# Fitting a nanobody to a Burkholderia toxin

A tryptophan offered its broad ring from one helix of a Burkholderia toxin, amid leucines and negatively charged glutamates. This mixed surface was the target for a nanobody. All structures here were predicted, and every statement about binding was inferred from them without measurement.

Toxin sequence: MPAKVRVVRLTPLAETDLEEIWLYTFETWSIEQAERYVGELTAAFERLARGEWVGRPSRARDGYLRCLVGSHVVFFRETAHTLDVIRVLHQRMDVDRYL

Starting nanobody: QVQLVESGGGLVQPGGSLRLSCAASGFDFSKYNMNWVRQPPGKGLEWVSGIMRIINYKTYADSVEGRFTIIRDNDKKMVYLQMTSLKTEDTAVYYCAKDNGGYFGSGYDVSGLDSEGQGTQVTVSS

Folding the sequences together gives this model.
């Protein structure tokens, strides 16, 4: 069976991004939707860490990768042992301003 | 004053199970990510598992994925590590640790984790 390639890490800003997404979804729809949607985002982190999904190069900064998940883009980088989630931003946000 | 008190360690055969507990006090528990780290005999600390504050996201070192489960109970201010399918290489002193302001899931960098307790010894031996 394939071993997990990288361990997921989140920057403090990525943690805040997830909290804000959870809260927005909770206030807009329900706790069940917030758990489901945020679960889709964190599952994507794990798929990327295992190499099951591959991000595309981000034009916003050299060395960053991106992956669209639902309405958000996961911005991340890879080290030999970690997948570092830098930000999770809505797909319509100005990346240069928030990265 | 921050206090983290680990318990539940012991001697167990390979393939066995243990549940470690960590009782937290002296800080606002629900606002901190919590982690387990371990120190194998003659080696430095290594990160085992983390669980985020607020949302139910858990991460694990590759060596324990599928065998260990981290659990937090904010009401009781407890963190648990449910260990199954234990191997001799899991022998270590286990510590719980809080973090704030660093990366969540600090798999190879334990320097940002605050461990305060005495730890609990887990020995996996025939």
């Amino acid at each position: 069976m394939p071993a997990k390639v990288r361990v997921v890490r989140l920057t403090p800003l990525a943690e805040t991004d997830l909290e804000e997404i959870w809260l927005y979804t909770f206030e807009t729809w329900s706790i069940e939707q917030a758990e489901r949607y945020v679960g889709e985002l964190t599952a994507a982190f794990e798929r990327l860490a295992r190499g099951e999904w591959v991000g595309r190069p981000s034009r916003a900064r050299d060395g960053y990768l991106r992956c669209l998940v639902g309405s958000h883009v996961v911005f991340f980088r890879e080290t030999a042992h970690t997948l570092d989630v830098i930000r999770v931003l809505h797909q319509r946000m100005d990346v240069d301003r928030y990265l | 004053q921050v206090q983290l008190v680990e318990s539940g360690g012991g001697l167990v055969q390979p393939g066995g199970s243990l549940r470690l507990s960590c009782a937290a006090s002296g800080f606002d528990f629900s606002k901190y990510n919590m982690n387990w780290v371990r120190q194998p005999p003659g080696k430095g600390l290594e990160w085992v598992s983390g669980i985020m504050r607020i949302i139910n996201y858990k991460t694990y070192a590759d060596s324990v994925e599928g065998r260990f489960t981290i659990i937090r109970d904010n009401d009781k201010k407890m963190v648990y590590l449910q260990m199954t399918s234990l191997k001799t290489e899991d022998t270590a002193v286990y510590y719980c640790a809080k973090d704030n302001g660093g990366y969540f899931g600090s798999g190879y960098d334990v320097s940002g984790l605050d461990s305060e307790g005495q730890g609990t010894q887990v020995t996996v031996s025939s």

Numbering runs sequentially along each chain, not by an antibody scheme.

Initially, the nanobody's Asn33 and Arg53 made polar contacts with toxin Glu15, and Arg53 also reached toxin Glu19. Nanobody Ile54 and Ile55 lay along the helix bearing toxin Trp22, while nanobody Tyr57, Tyr103 and Phe104 touched a toxin strand. Each variant was compared with its parent, the best design up to that point. All substitutions were in the nanobody.

## 1. Positions 57 and 101

With phenylalanine in place of Tyr57 and arginine in place of Gly101, predicted binding was reduced. Phe57 still lay against toxin Val8, Leu10, Thr42 and Phe45 but, lacking a hydroxyl, lost the hydrogen bond to toxin Glu46. Arg101 found no stable partner, and nanobody Tyr103 lost some packing. Either substitution could have been responsible, and neither was kept.

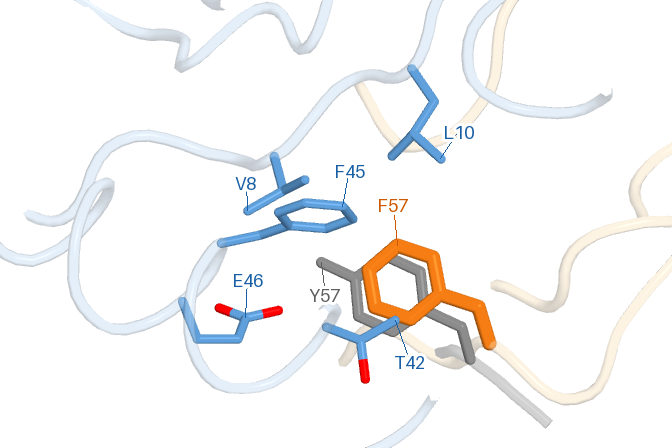
Phenylalanine in place of Tyr57 near toxin Val8, Phe45 and Glu46, with the old side chain gray, the new one orange and toxin residues blue. The close-ups each come from a single predicted structure, whose polar contacts are dashed; the discussion ignores those that don't recur across predictions.

## 2. Position 53

Lysine in place of Arg53 improved predicted binding. Both positive side chains formed salt bridges with toxin Glu15 and Glu19. Nanobody Ile55 gained packing against that Glu19, while nanobody Phe104 lost its packing against Glu15. Lysine's smaller charged tip may have fitted better, although the contacts did not clearly explain the gain. This variant became the parent.

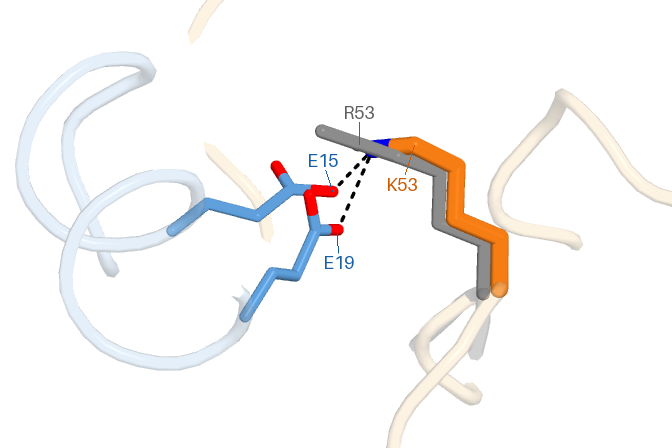
Lysine in place of Arg53, with toxin Glu15 and Glu19.

## 3. Positions 54 and 56

Methionine in place of Ile54, together with arginine in place of Asn56, was predicted to be helpful. Isoleucine had touched only toxin Glu19, whereas the longer, flexible methionine also reached toxin Trp22 and Leu23. Asn56 had lacked a steady partner, but Arg56 formed a salt bridge with toxin Glu35. Added nonpolar packing and charge pairing were both plausible contributors, and both substitutions were carried forward.

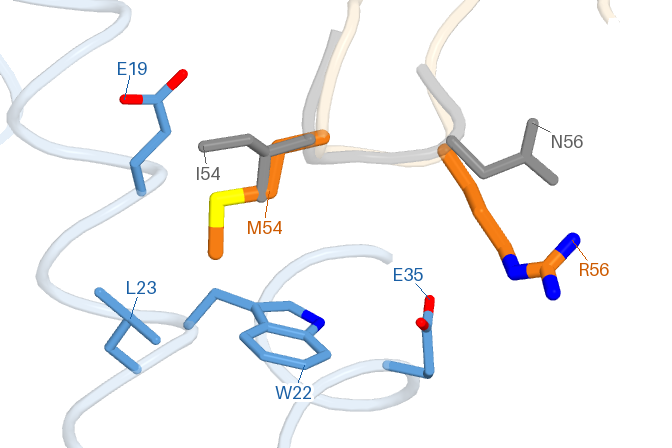
Methionine in place of Ile54 and arginine in place of Asn56, with toxin Glu19, Trp22, Leu23 and Glu35.

## 4. Positions 53 and 103

Aspartate in place of Lys53 and leucine in place of Tyr103 sharply reduced predicted binding. The salt bridges to toxin Glu15 and Glu19 disappeared, as expected when a negative side chain faces other acids. Leu103 kept the tyrosine's contacts with toxin Arg9 and Thr11 but lost those with Leu10 and Asp84. Charge reversal seemed the likelier cause, though it was not isolated. The parent was retained.

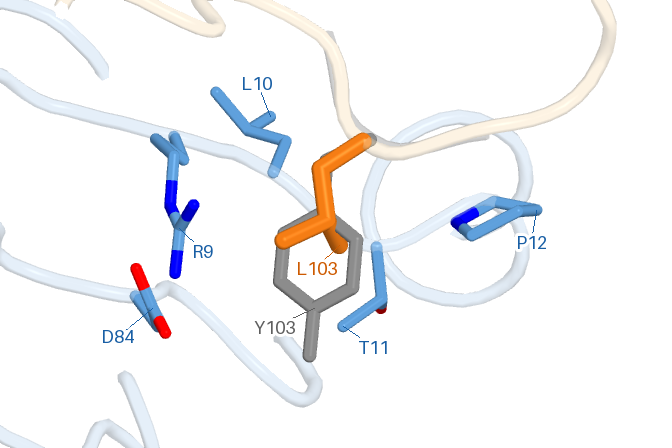
Leucine in place of Tyr103, with toxin Arg9, Leu10, Thr11 and Asp84.

## 5. Positions 33 and 53

Serine in place of Asn33, paired with arginine in place of Lys53, was predicted to be harmful. Serine preserved the hydrogen bond to toxin Glu15, and arginine preserved the salt bridges. Nanobody Tyr108 shifted from toxin His81 to Arg9. These contacts explained little, but the result agreed with the earlier preference for lysine. The variant was dropped.

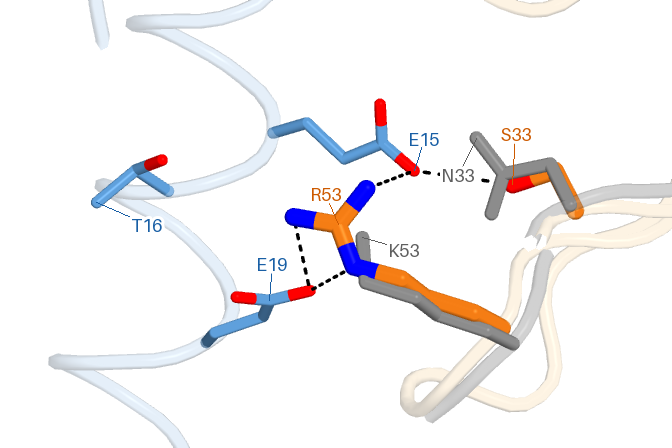
Arginine in place of Lys53 and serine in place of Asn33, with toxin Glu15, Thr16 and Glu19.

## 6. Positions 54 and 55

With glutamate in place of Met54 and threonine in place of Ile55, predicted binding was greatly reduced. Both positions lost contact with toxin Trp22, and position 54 also lost toxin Leu23. The pair probably suffered from uncovering nonpolar surface while setting a negative charge against toxin Glu19. The parent stood.

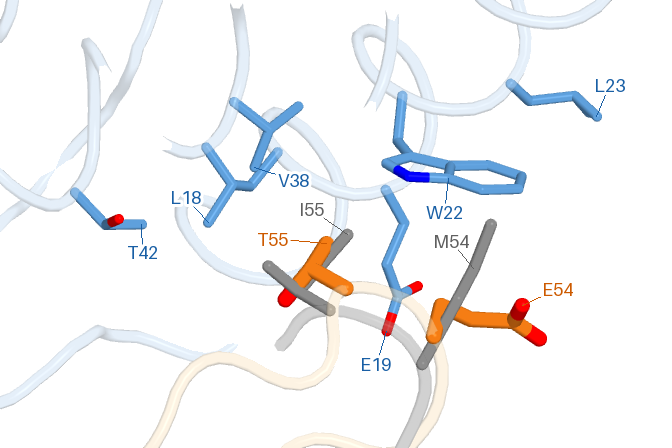
Threonine in place of Ile55 and glutamate in place of Met54, with toxin Leu18, Glu19, Trp22 and Leu23.

## 7. Positions 33 and 59

Lysine in place of Asn33 and glycine in place of Thr59 were together predicted to be very harmful. Asn33 had hydrogen-bonded to toxin Glu15, while Thr59 had only grazed toxin Val8 and Glu46. The variant could not be placed reliably and was discarded. Lysine may have been too long despite its suitable charge, or glycine may have loosened the backbone.

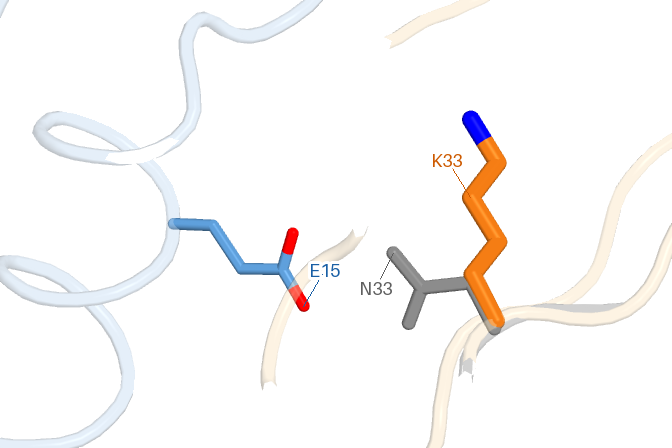
Lysine in place of Asn33, overlaid on the parent's pose beside toxin Glu15.

## 8. Positions 102 and 103

Isoleucine in place of Gly102 and glycine in place of Tyr103 improved predicted binding. The tyrosine's packing against toxin Arg9, Leu10, Thr11 and Asp84 gave way to glancing contacts from both new residues. However, nanobody Phe104 gained a backbone hydrogen bond to toxin Glu15, and nanobody Tyr108 settled against toxin Val7 and Thr82. Moving the bulk and the flexible glycine may have let the rest of the loop sit better. Both substitutions entered the parent.

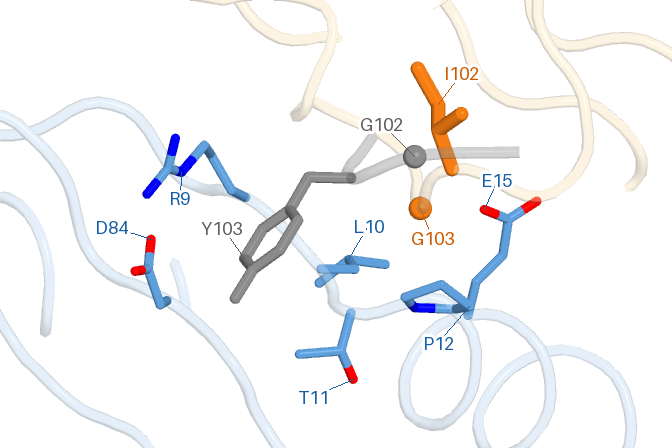
Glycine in place of Tyr103 and isoleucine in place of Gly102, with toxin Arg9 through Pro12, Glu15 and Asp84.

## 9. Positions 33 and 57

A variant with serine in place of both Asn33 and Tyr57 had much reduced predicted binding. It yielded no trustworthy pose and was set aside. Ser33 had previously maintained the bond to toxin Glu15, so suspicion fell more on removing the tyrosine that covered toxin Val8, Thr42, Phe45 and Glu46.

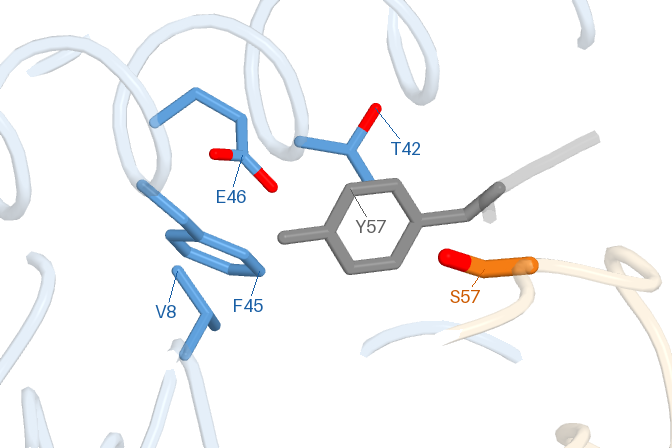
Serine in place of Tyr57, with toxin Val8, Thr42, Phe45 and Glu46.

## 10. Positions 52 and 57

Combining lysine in place of Met52 with asparagine in place of Tyr57 was predicted to be strongly harmful. Met52 had rested against toxin Leu10 and Glu15, and Tyr57 had spanned strand and helix. The new complex was too uncertain to interpret, but polar replacements plausibly suited these partly nonpolar surfaces poorly. Neither was kept.

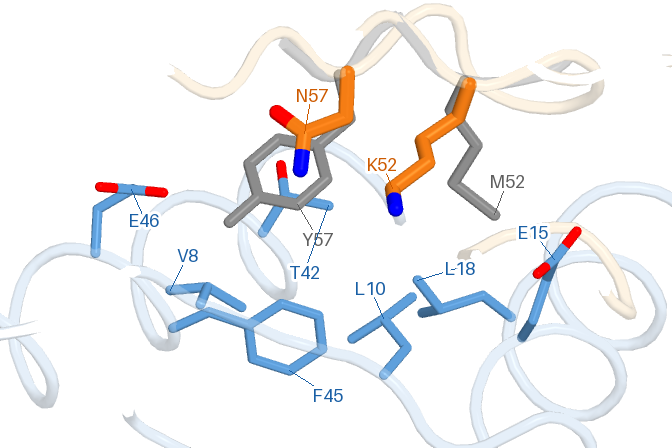
Asparagine in place of Tyr57 and lysine in place of Met52, overlaid on the parent's pose near toxin Leu10, Glu15, Phe45 and Glu46.

## 11. Positions 56 and 103

Serine in place of Arg56 and arginine in place of Gly103 greatly reduced predicted binding. The salt bridge to toxin Glu35 vanished, Arg103 brought its positive charge close to toxin Arg9, and nanobody Met54 slipped off toxin Trp22. An attraction had apparently been traded for a repulsion, and the parent remained.

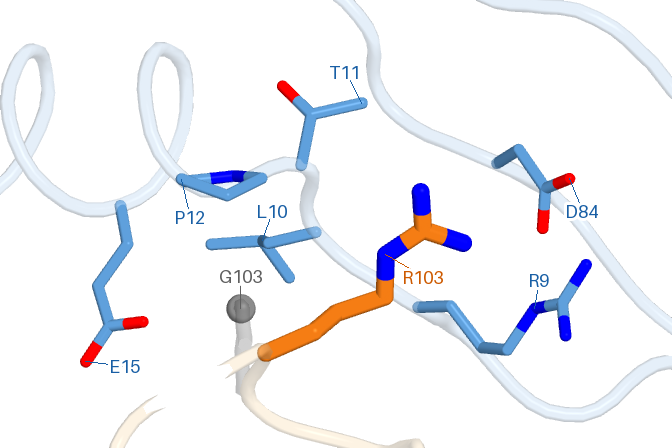
Arginine in place of Gly103, with toxin Arg9 through Pro12, Glu15 and Asp84.

## 12. Positions 54 and 103

With phenylalanine in place of Met54 and tyrosine in place of Gly103, predicted binding was sharply reduced. Phe54 added contact with toxin Leu23, and Tyr103 recovered its former packing. Yet nanobody Ile55, Tyr57 and Tyr108 lost packing against toxin Glu19, Glu46 and Val7, respectively. The rings may have won local contacts by displacing their neighbors. Neither was adopted.

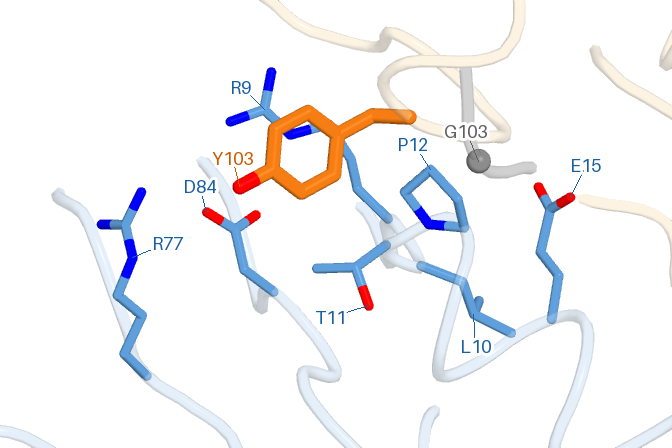
Tyrosine in place of Gly103, with toxin Arg9, Leu10, Thr11 and Asp84.

## 13. Positions 56 and 103

Lysine in place of Arg56, alongside tyrosine in place of Gly103, was predicted to be highly harmful. Although still positive, Lys56 did not hold toxin Glu35, perhaps because its reach was shorter. Tyr103 lay against toxin Arg9, Leu10 and Thr11, while nanobody Ile55 again lost toxin Glu19. The two effects could not be separated, and the parent was kept.

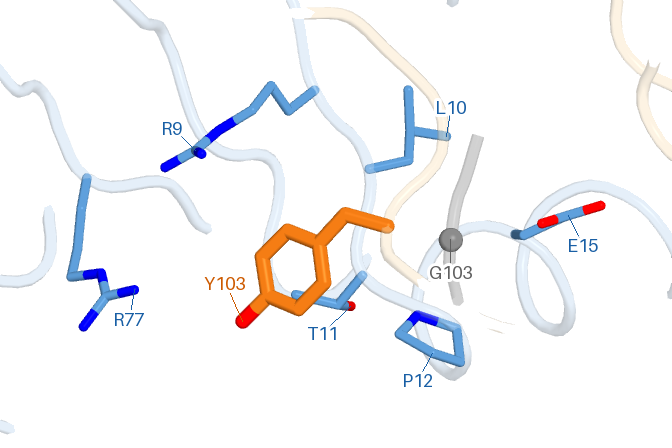
Tyrosine in place of Gly103, with toxin Arg9, Leu10, Thr11 and Arg77.

## 14. Positions 54 and 57

Lysine in place of Met54 and leucine in place of Tyr57 left predicted binding much reduced. The nanobody adopted a different pose, with Lys54 touching toxin Glu19 but not Trp22. Leu57 met only toxin Val38 and Thr42, and the hydrogen bond to toxin Glu46 was gone. The parent's residues, which were retained, may have helped fix the orientation.

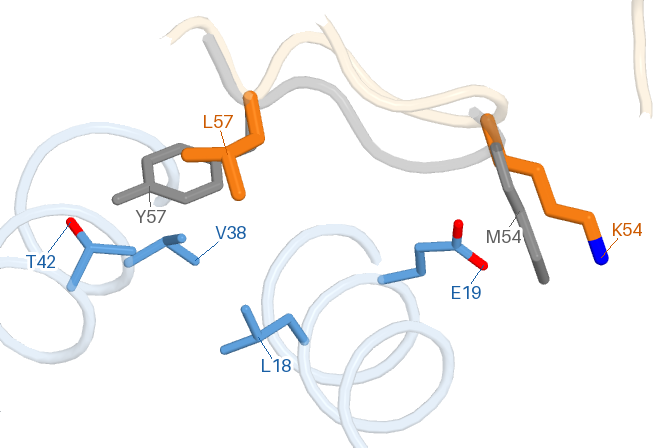
Leucine in place of Tyr57 and lysine in place of Met54, with the parent overlaid on the new pose near toxin Leu18, Glu19, Val38 and Thr42.

## 15. Positions 54 and 103

Isoleucine in place of Met54 and tyrosine in place of Gly103, both starting residues, were jointly predicted to be very harmful. Ile54 fell short of toxin Trp22. Tyr103 regained packing on toxin Arg9, Leu10 and Thr11, but nanobody Phe104 lost its backbone hydrogen bond to toxin Glu15. Either loss could have mattered, and the variant was dropped.

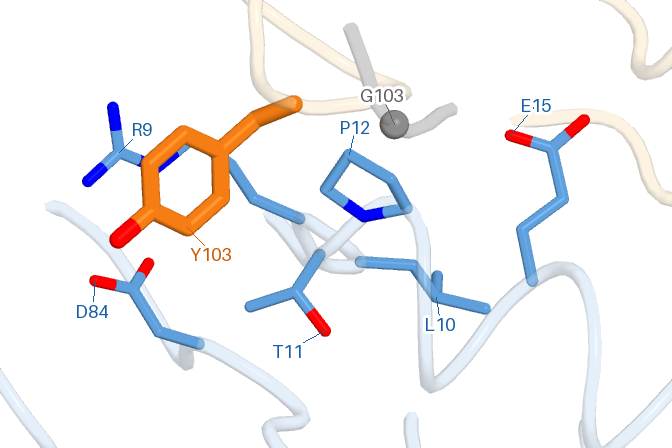
Tyrosine in place of Gly103, with toxin Arg9 through Pro12 and Glu15.

## 16. Positions 53 and 55

Asparagine in place of both Lys53 and Ile55 strongly reduced predicted binding. No dependable pose emerged. A short, neutral amide could presumably replace neither lysine's salt bridges nor isoleucine's nonpolar contacts with toxin Leu18, Trp22 and Val38. The parent stood.

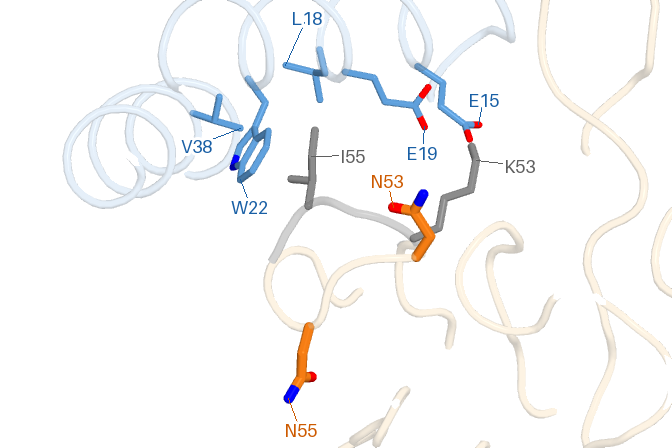
Asparagine in place of Ile55 and Lys53, overlaid on the parent's pose near toxin Glu15, Leu18, Glu19, Trp22 and Val38.

## 17. Position 28

Threonine in place of Asp28 was predicted to be very harmful. Neither residue made steady contact with the toxin, yet nanobody Phe104 lost its backbone hydrogen bond to toxin Glu15, and nanobody Tyr108 left toxin Val7. An indirect effect on loop shape was possible, but local contacts offered no explanation. Asp28 stayed.

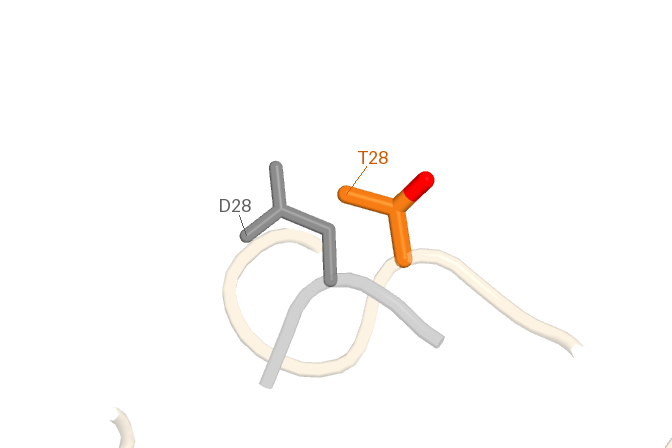
Threonine in place of Asp28, with no toxin residue near enough to draw.

## 18. Positions 33 and 53

With aspartate in place of Asn33 and leucine in place of Lys53, predicted binding was greatly reduced. Toxin Glu15 now faced a like charge instead of a hydrogen-bond donor, and it also lost its bond to the backbone of nanobody Phe104. Leu53 could form no salt bridges. Both substitutions probably suited the acidic helix poorly, and neither was kept.

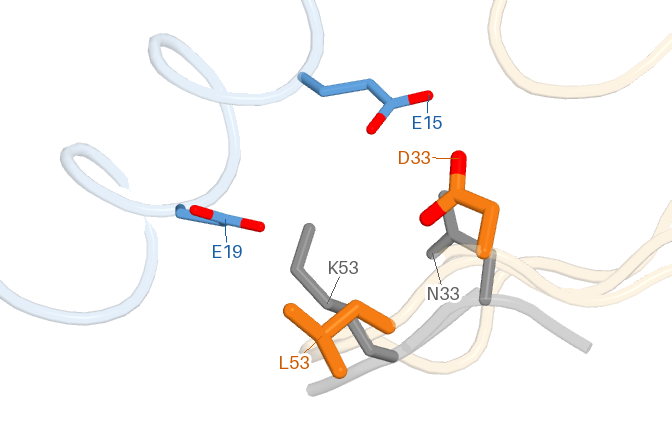
Leucine in place of Lys53 and aspartate in place of Asn33, with toxin Glu15 and Glu19.

## What the predictions favored

The best design was variant 8, whose predicted binding was greatly improved over the start. It carried Lys53, Met54, Arg56, Ile102 and Gly103, and its interface was modelled with confidence.

Final nanobody: QVQLVESGGGLVQPGGSLRLSCAASGFDFSKYNMNWVRQPPGKGLEWVSGIMKMIRYKTYADSVEGRFTIIRDNDKKMVYLQMTSLKTEDTAVYYCAKDNGIGFGSGYDVSGLDSEGQGTQVTVSS

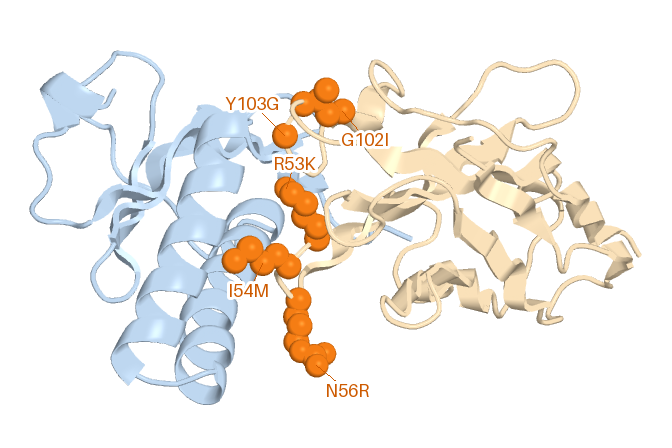
The final complex, with the toxin pale blue, the nanobody pale orange and side chains that differ from the start as orange spheres.

The predictions favored a binder that met the toxin's glutamates with well-placed positive charges and hydrogen-bond donors: Lys53 for toxin Glu15 and Glu19, Asn33 for Glu15, and Arg56 for Glu35. They favored nonpolar Met54 and Ile55 over toxin Trp22, and Tyr57 with its ring against toxin Val8, Thr42 and Phe45 and a hydrogen bond to Glu46. Along the toxin strand, nanobody Phe104 paired backbones with Leu10, nanobody Trp47 and Tyr108 covered Val7, and nanobody Asp109 formed a salt bridge with Arg9. Isoleucine followed by glycine was the favored pair at binder positions 102 and 103.

The predictions disfavored acids at binder positions 33, 53 and 54, polar replacements at 52, 54 and 55, loss of Tyr57, bulk at 103, and threonine at 28. Most of these preferences came from paired substitutions, with only lysine over arginine at 53 and aspartate over threonine at 28 tested alone.